The site considered here, on a SnoaL-like domain-containing protein from bacteria, poses a problem of mixed chemistry. Its helices and strands present methionines, leucines and aromatic rings alongside acidic and basic groups, so a binder must cover nonpolar surface while accommodating nearby charges. All structures and binding outcomes below are computed, and none comes from an assay.

Target sequence: MKKYLITLLIINFFSLGCENQKNITDDQVINIVREFFDAFDVNNKDRDKNLSKIVTDDFIICELGKFYKLDEFLDLVDPMLSSMISTSWNLTDHVVTIDNGIAHSFHNNSGVFTNVDENGVKTNTHMKWLESALVVNEQGSLKLKYYQSENISSKVDTIQ

The starting binder is a 126-residue nanobody: QVQLVESGGGSVQAGGSLRLSCAASGNTYRILAFGWFRQAPGKEREGVAALDIFTGLTYYADSVKGRFTVSLDNAKNTVYLQMNSLKPEDTALYYCAATVKFLPGRLGGPGNYDYWGQGTQVTVSA

Residues are numbered sequentially along each chain, not by an antibody scheme. CDR1, CDR2 and CDR3 are the binder's recognition loops. Each mutant is made from the running best, initially the starting binder, and compared with it.

The first mutant combines F54R in CDR2 with R106K in CDR3. F54 packs on target M80 and M127, while R106 lies against target D117 and forms a salt bridge with E118. The pair is predicted to reduce affinity and is dropped. R54 still reaches both methionines, though its charge probably suits them poorly, and K106 holds no steady contact. Either substitution could be responsible.

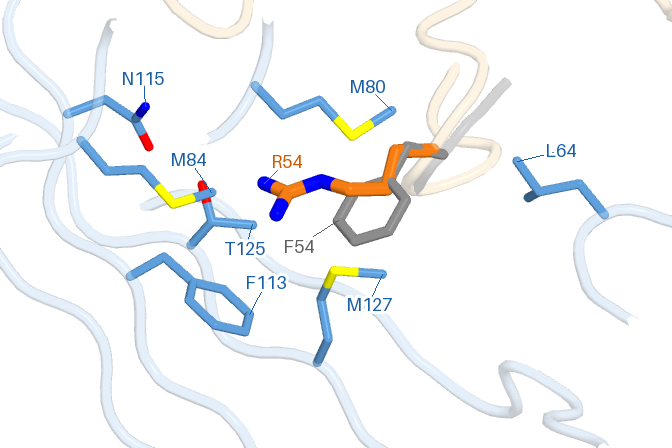
F54R near target M80, F113 and M127, with the old side chain gray, the new one orange and target residues blue. Throughout, dashed lines are the polar contacts of just the one model drawn; a bond that most other predictions lack is treated as absent in the text.

Next, T28S in CDR1 is paired with G105Y in CDR3. T28 grazes target K66, and G105 grazes target V156. Together the substitutions disfavor modelled binding. S28 remains peripheral, while Y105 hydrogen-bonds to target D117 and packs on D117 and T123. The neighboring binder residue P104, however, loses target N115 and V156, suggesting that the loop shifts.

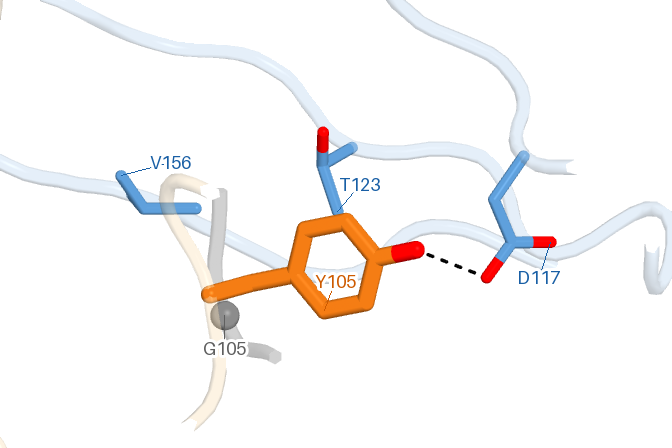
G105Y with target D117, T123 and V156.

R106K is then tested alone, replacing the arginine that engages target D117 and E118. This mutant is an equivalent predicted binder, and R106 stays. K106 forms salt bridges with both acids, so either cation appears adequate. By inference, F54R is the likelier cause of the first mutant's decline.

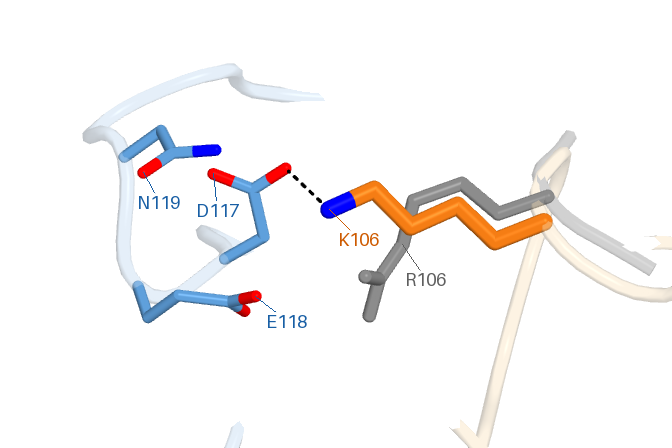
R106K with target D117, E118 and N119.

G105E puts a carboxylate on the CDR3 glycine that skims target V156. The computed effect on binding is strongly negative. E105 finds no steady partner, P104 again loses target N115 and V156, and binder F102 loses target M80. The loop may depend on glycine's backbone freedom, with the nearby target acids perhaps adding repulsion.

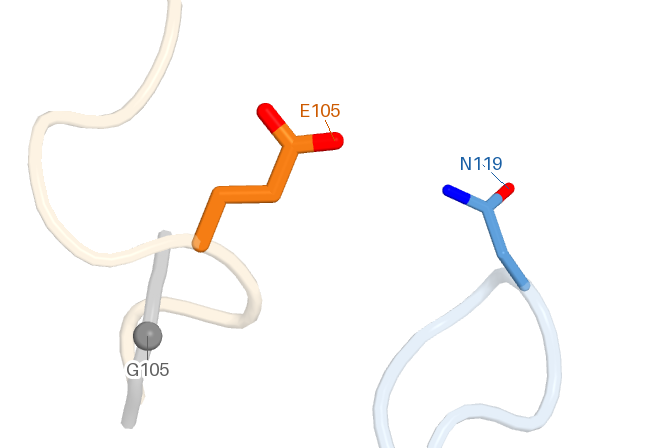
G105E near target N119, with the old binder laid onto the new pose.

F54A and R106Y replace the ring on target M80 and M127 and the cation at target D117 and E118. Predicted affinity falls. A54 keeps M80 but not M127, and Y106 only brushes D117, without a salt bridge. Lost nonpolar packing and lost charge pairing are both plausible causes.

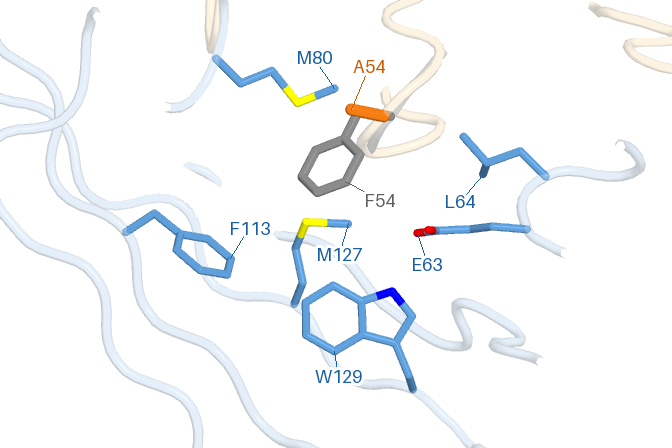
F54A with target M80, F113, M127 and W129.

The next mutant carries G56R in CDR2 and F102W in CDR3. G56 has no steady target contact, and F102 packs on target M80, M84 and N115. The combination favors modelled binding and becomes the running best. W102 keeps those partners and adds target F113 and T125, whereas R56 only grazes target N151. The larger indole plausibly fills this mostly nonpolar patch better, although neither substitution is tested alone.

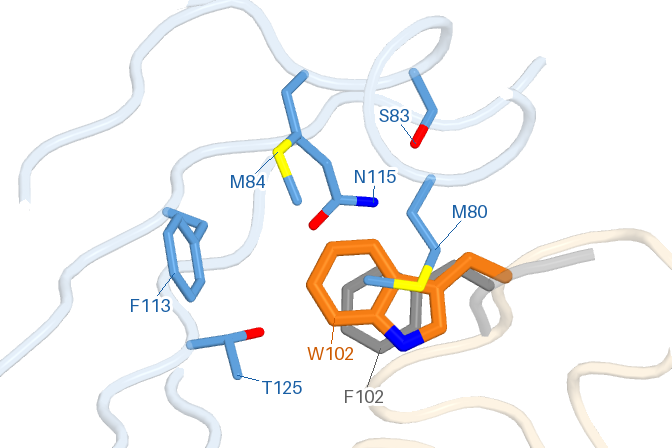
F102W with target M80, M84, F113, N115 and T125.

Y29R in CDR1 is combined with G105L. In the running best, Y29 packs on target Y68 and E72, and G105 still skims target V156. The mutant is a weaker predicted binder. R29 keeps Y68, forms a salt bridge with E72 and hydrogen-bonds to the backbone of target F67. L105 packs on target T123 and V156, but P104 loses V156, so the cost may again lie in CDR3.

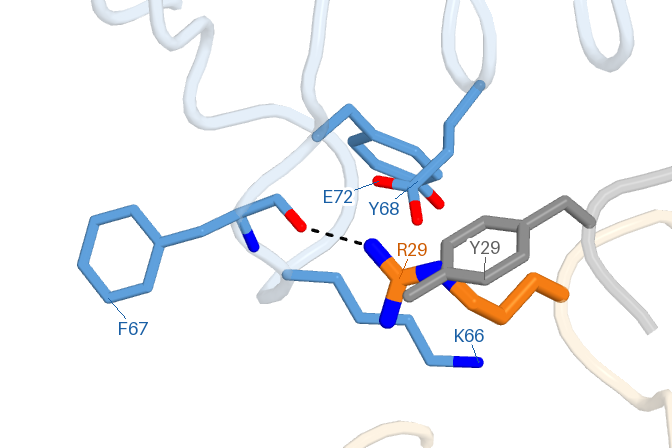
Y29R with target K66, F67, Y68 and E72.

G105L alone isolates the replacement of the glycine beside target V156. Its computed effect is negative. L105 again packs on target T123 and V156, while binder L57 in CDR2 loses target K155 and V156. This substitution could account for the preceding decline, and it suggests that a side chain here unsettles existing contacts even when it makes its own.

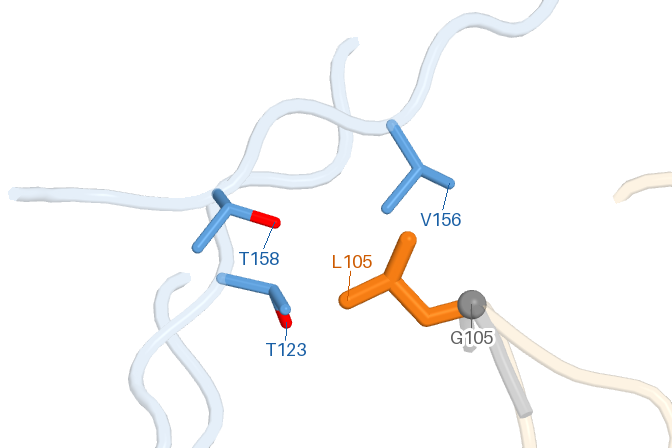
G105L with target T123, V156 and T158.

Y29R is now paired with R30L, also in CDR1. Y29 rests on target Y68 and E72, and R30 lightly touches target D75. The pair is predicted to be affinity-neutral and is not retained. R29 repeats its polar contacts, and L30 packs on target D75 and L76. Meanwhile binder L32 loses target P79 and framework residue N74 loses target K66, so gains and losses may cancel.

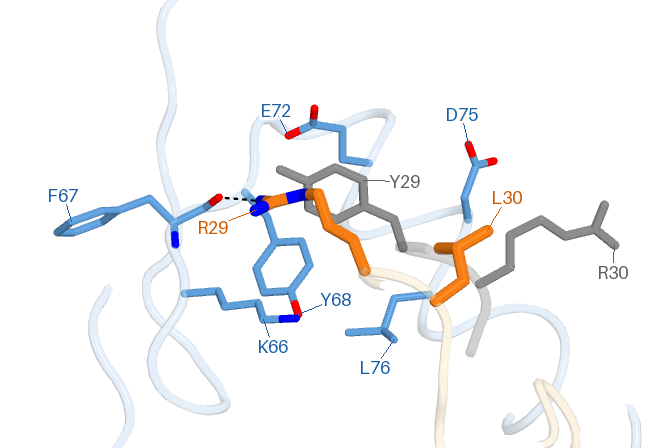
Y29R and R30L with target F67, Y68, E72, D75 and L76.

V100K changes a CDR3 residue that only grazes target P79. It favors modelled binding and joins the running best. K100 is just as peripheral, so its direct contacts do not explain the gain. Elsewhere, binder R30 settles on target D75, P104 trades target V156 for N115, and binder N112 hydrogen-bonds to target E118. Loop repositioning or longer-range attraction to the target's acids may contribute.

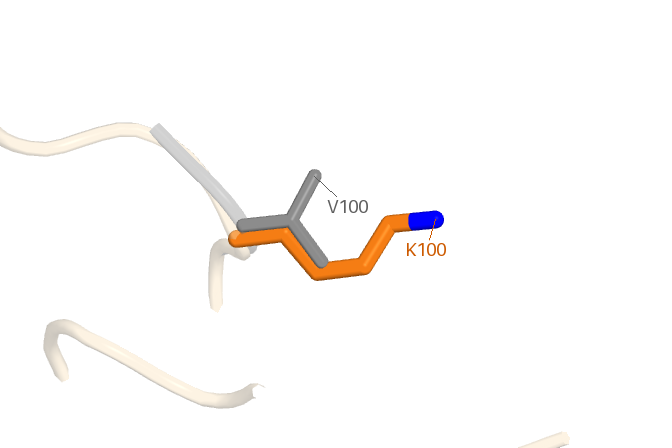
V100K, with no target residue close enough to be drawn.

Y29M and P104Q replace the tyrosine now packed on target E72 and the CDR3 proline on target N115. This mutant is expected to bind more weakly. M29 rests on target Y68, and Q104 hydrogen-bonds to target S83 and packs on D117. However, W102 loses target T125, R106 its salt bridge to D117, and N112 its bond to E118. Proline's rigidity may organize CDR3, though Y29M could share the cost.

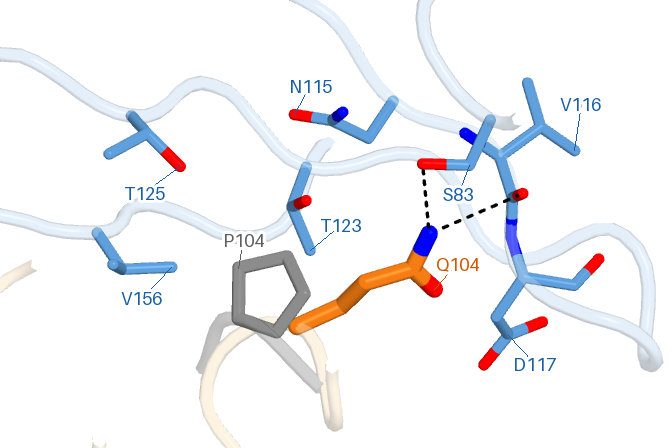
P104Q with target S83, N115 and D117.

L57I in CDR2 accompanies N112S in CDR3. L57 lies along target S154, K155 and V156, and N112 hydrogen-bonds to target E118. The predicted effect is negative. I57 preserves the leucine's partners, but S112 has no steady contact and P104 loses target N115. Serine may be too short to reach E118, although a cost from isoleucine's branching is not excluded.

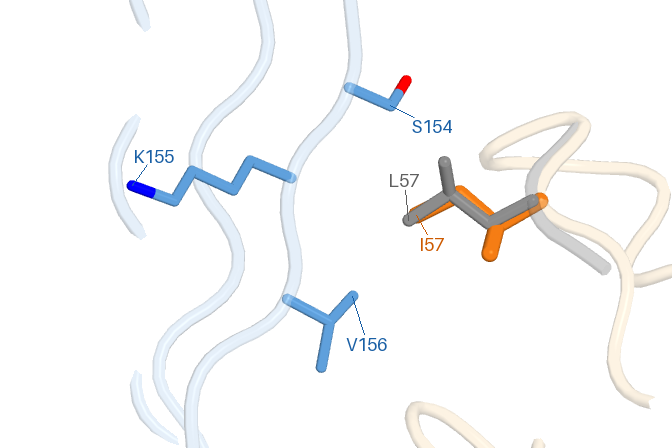
L57I with target S154, K155 and V156.

F54E and T55W alter adjacent CDR2 residues. F54 covers target M80 and M127, while T55 packs on M127 and target S154 and makes a backbone hydrogen bond to the latter. Predicted affinity drops sharply. The mutant cannot be placed reliably on the target, so no new contacts can be assigned. A carboxylate against methionines and a bulky indole in threonine's place are both conceivable liabilities.

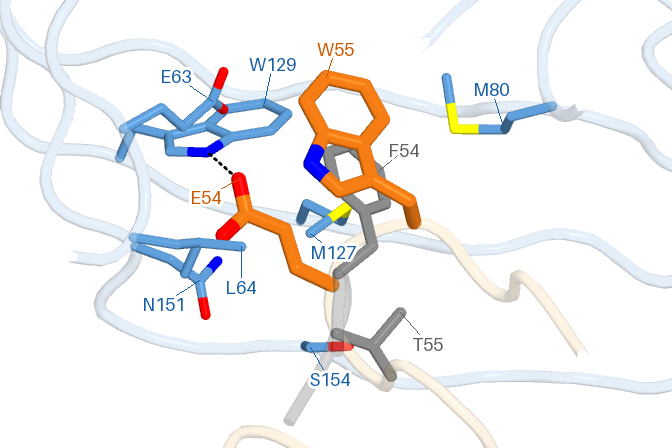
F54E and T55W with target M80, M127, W129 and S154.

Y29R is next combined with I53L in CDR2. Y29 packs on target E72, and I53 grazes target L64. The pair favors modelled binding and becomes the running best. R29 forms a salt bridge with E72, hydrogen-bonds to the backbone of target F67, and both packs on target Y68 and makes a backbone hydrogen bond with it. L53 remains marginal, while binder R56 and N74 gain hydrogen bonds to the target's N151 backbone and K66, respectively. The arginine network is a plausible contributor, but its earlier pairings bring no gain and I53L may matter too.

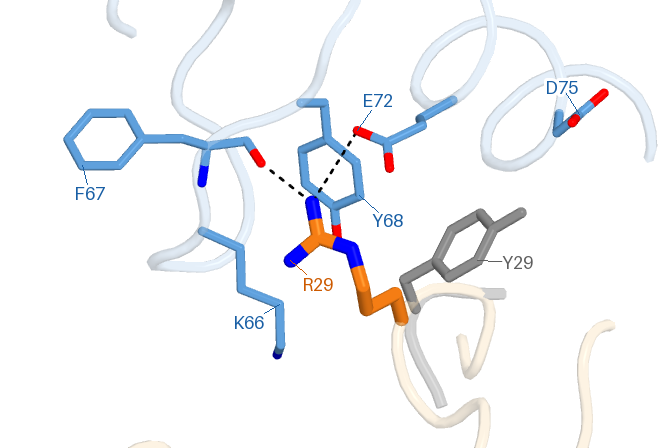
Y29R with target F67, Y68, E72 and D75.

R29Y restores the original tyrosine, together with Y59V in CDR2. R29 engages target F67, Y68 and E72, and Y59 brushes target V156. The mutant is a weaker predicted binder. Y29 packs on Y68 and E72 without the polar bonds, V59 has no steady contact, and N74 loses its bond to target K66. This is consistent with a benefit from arginine, without isolating it.

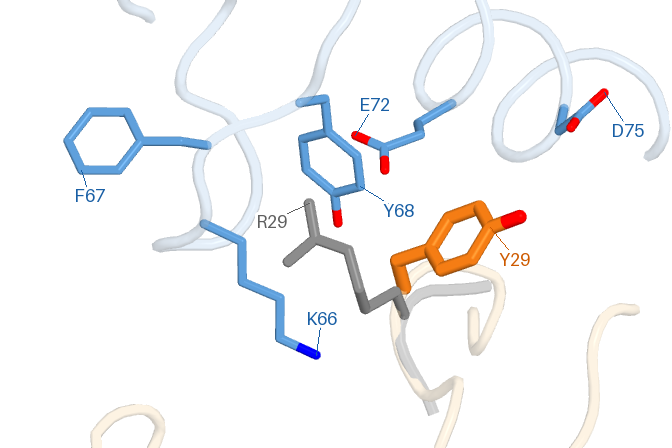
R29Y with target F67, Y68 and E72.

R29F and G105N replace the arginine bound to target F67, Y68 and E72 and the glycine next to target V156. The computed effect is strongly negative. F29 retains only packing on Y68 and E72. N105 packs on V156 and hydrogen-bonds to target T158, but W102 loses target F113 and N74 its bond to K66. Losing the arginine's polar bonds and restricting the glycine backbone may compound each other.

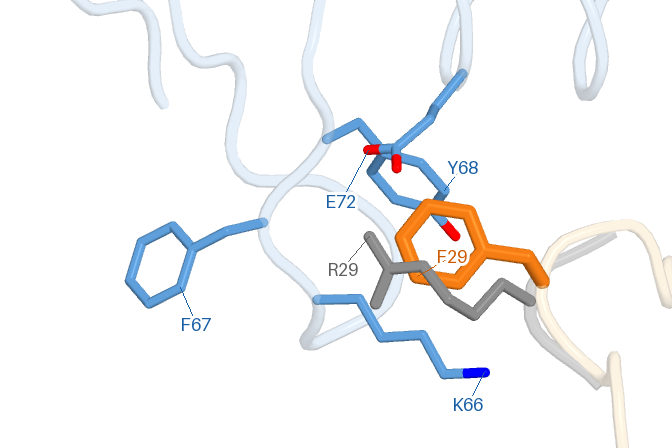
R29F with target K66, F67, Y68 and E72.

The best design overall carries Y29R, I53L, G56R, V100K and F102W. It is predicted to bind far better than the starting nanobody, with a confidently modelled interface.

Final sequence: QVQLVESGGGSVQAGGSLRLSCAASGNTRRILAFGWFRQAPGKEREGVAALDLFTRLTYYADSVKGRFTVSLDNAKNTVYLQMNSLKPEDTALYYCAATKKWLPGRLGGPGNYDYWGQGTQVTVSA

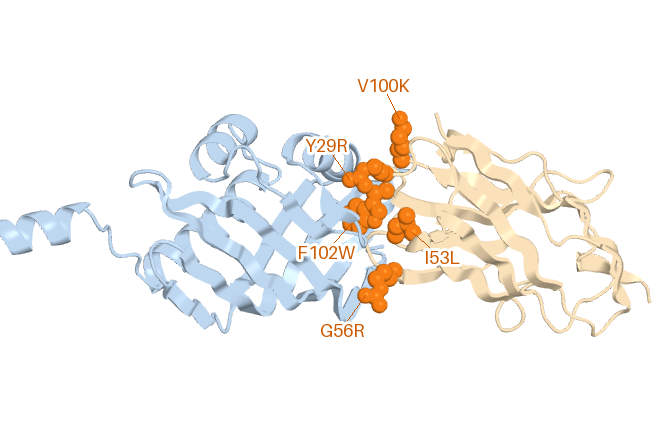
The whole final complex, with the target pale blue, the binder pale orange and side chains that differ from the start as orange spheres.

For this target, the predictions favor a nonpolar core bordered by cations. Binder F54 and W102 supply aromatic cover for target M80 and F113, with F54 extending to M127 and W129 and W102 to M84, N115 and T125. Binder L32 covers target L76 and M80, while T55 and L57 follow the target strand from S154 to V156. At the edges, R29 pairs with target E72, R30 with D75, and R106 with D117 and E118, where lysine serves about equally. Binder R56, N74 and N112 add hydrogen bonds, and lysine is preferred to valine at 100 despite little direct contact.

The predictions argue against replacing G105, since every mutant that does so fares worse, often despite new contacts. More tentatively, because these substitutions come in pairs, they disfavor charged or small residues at 54, bulk at 55, loss of proline at 104, an uncharged residue at 106 and a shorter side chain at 112.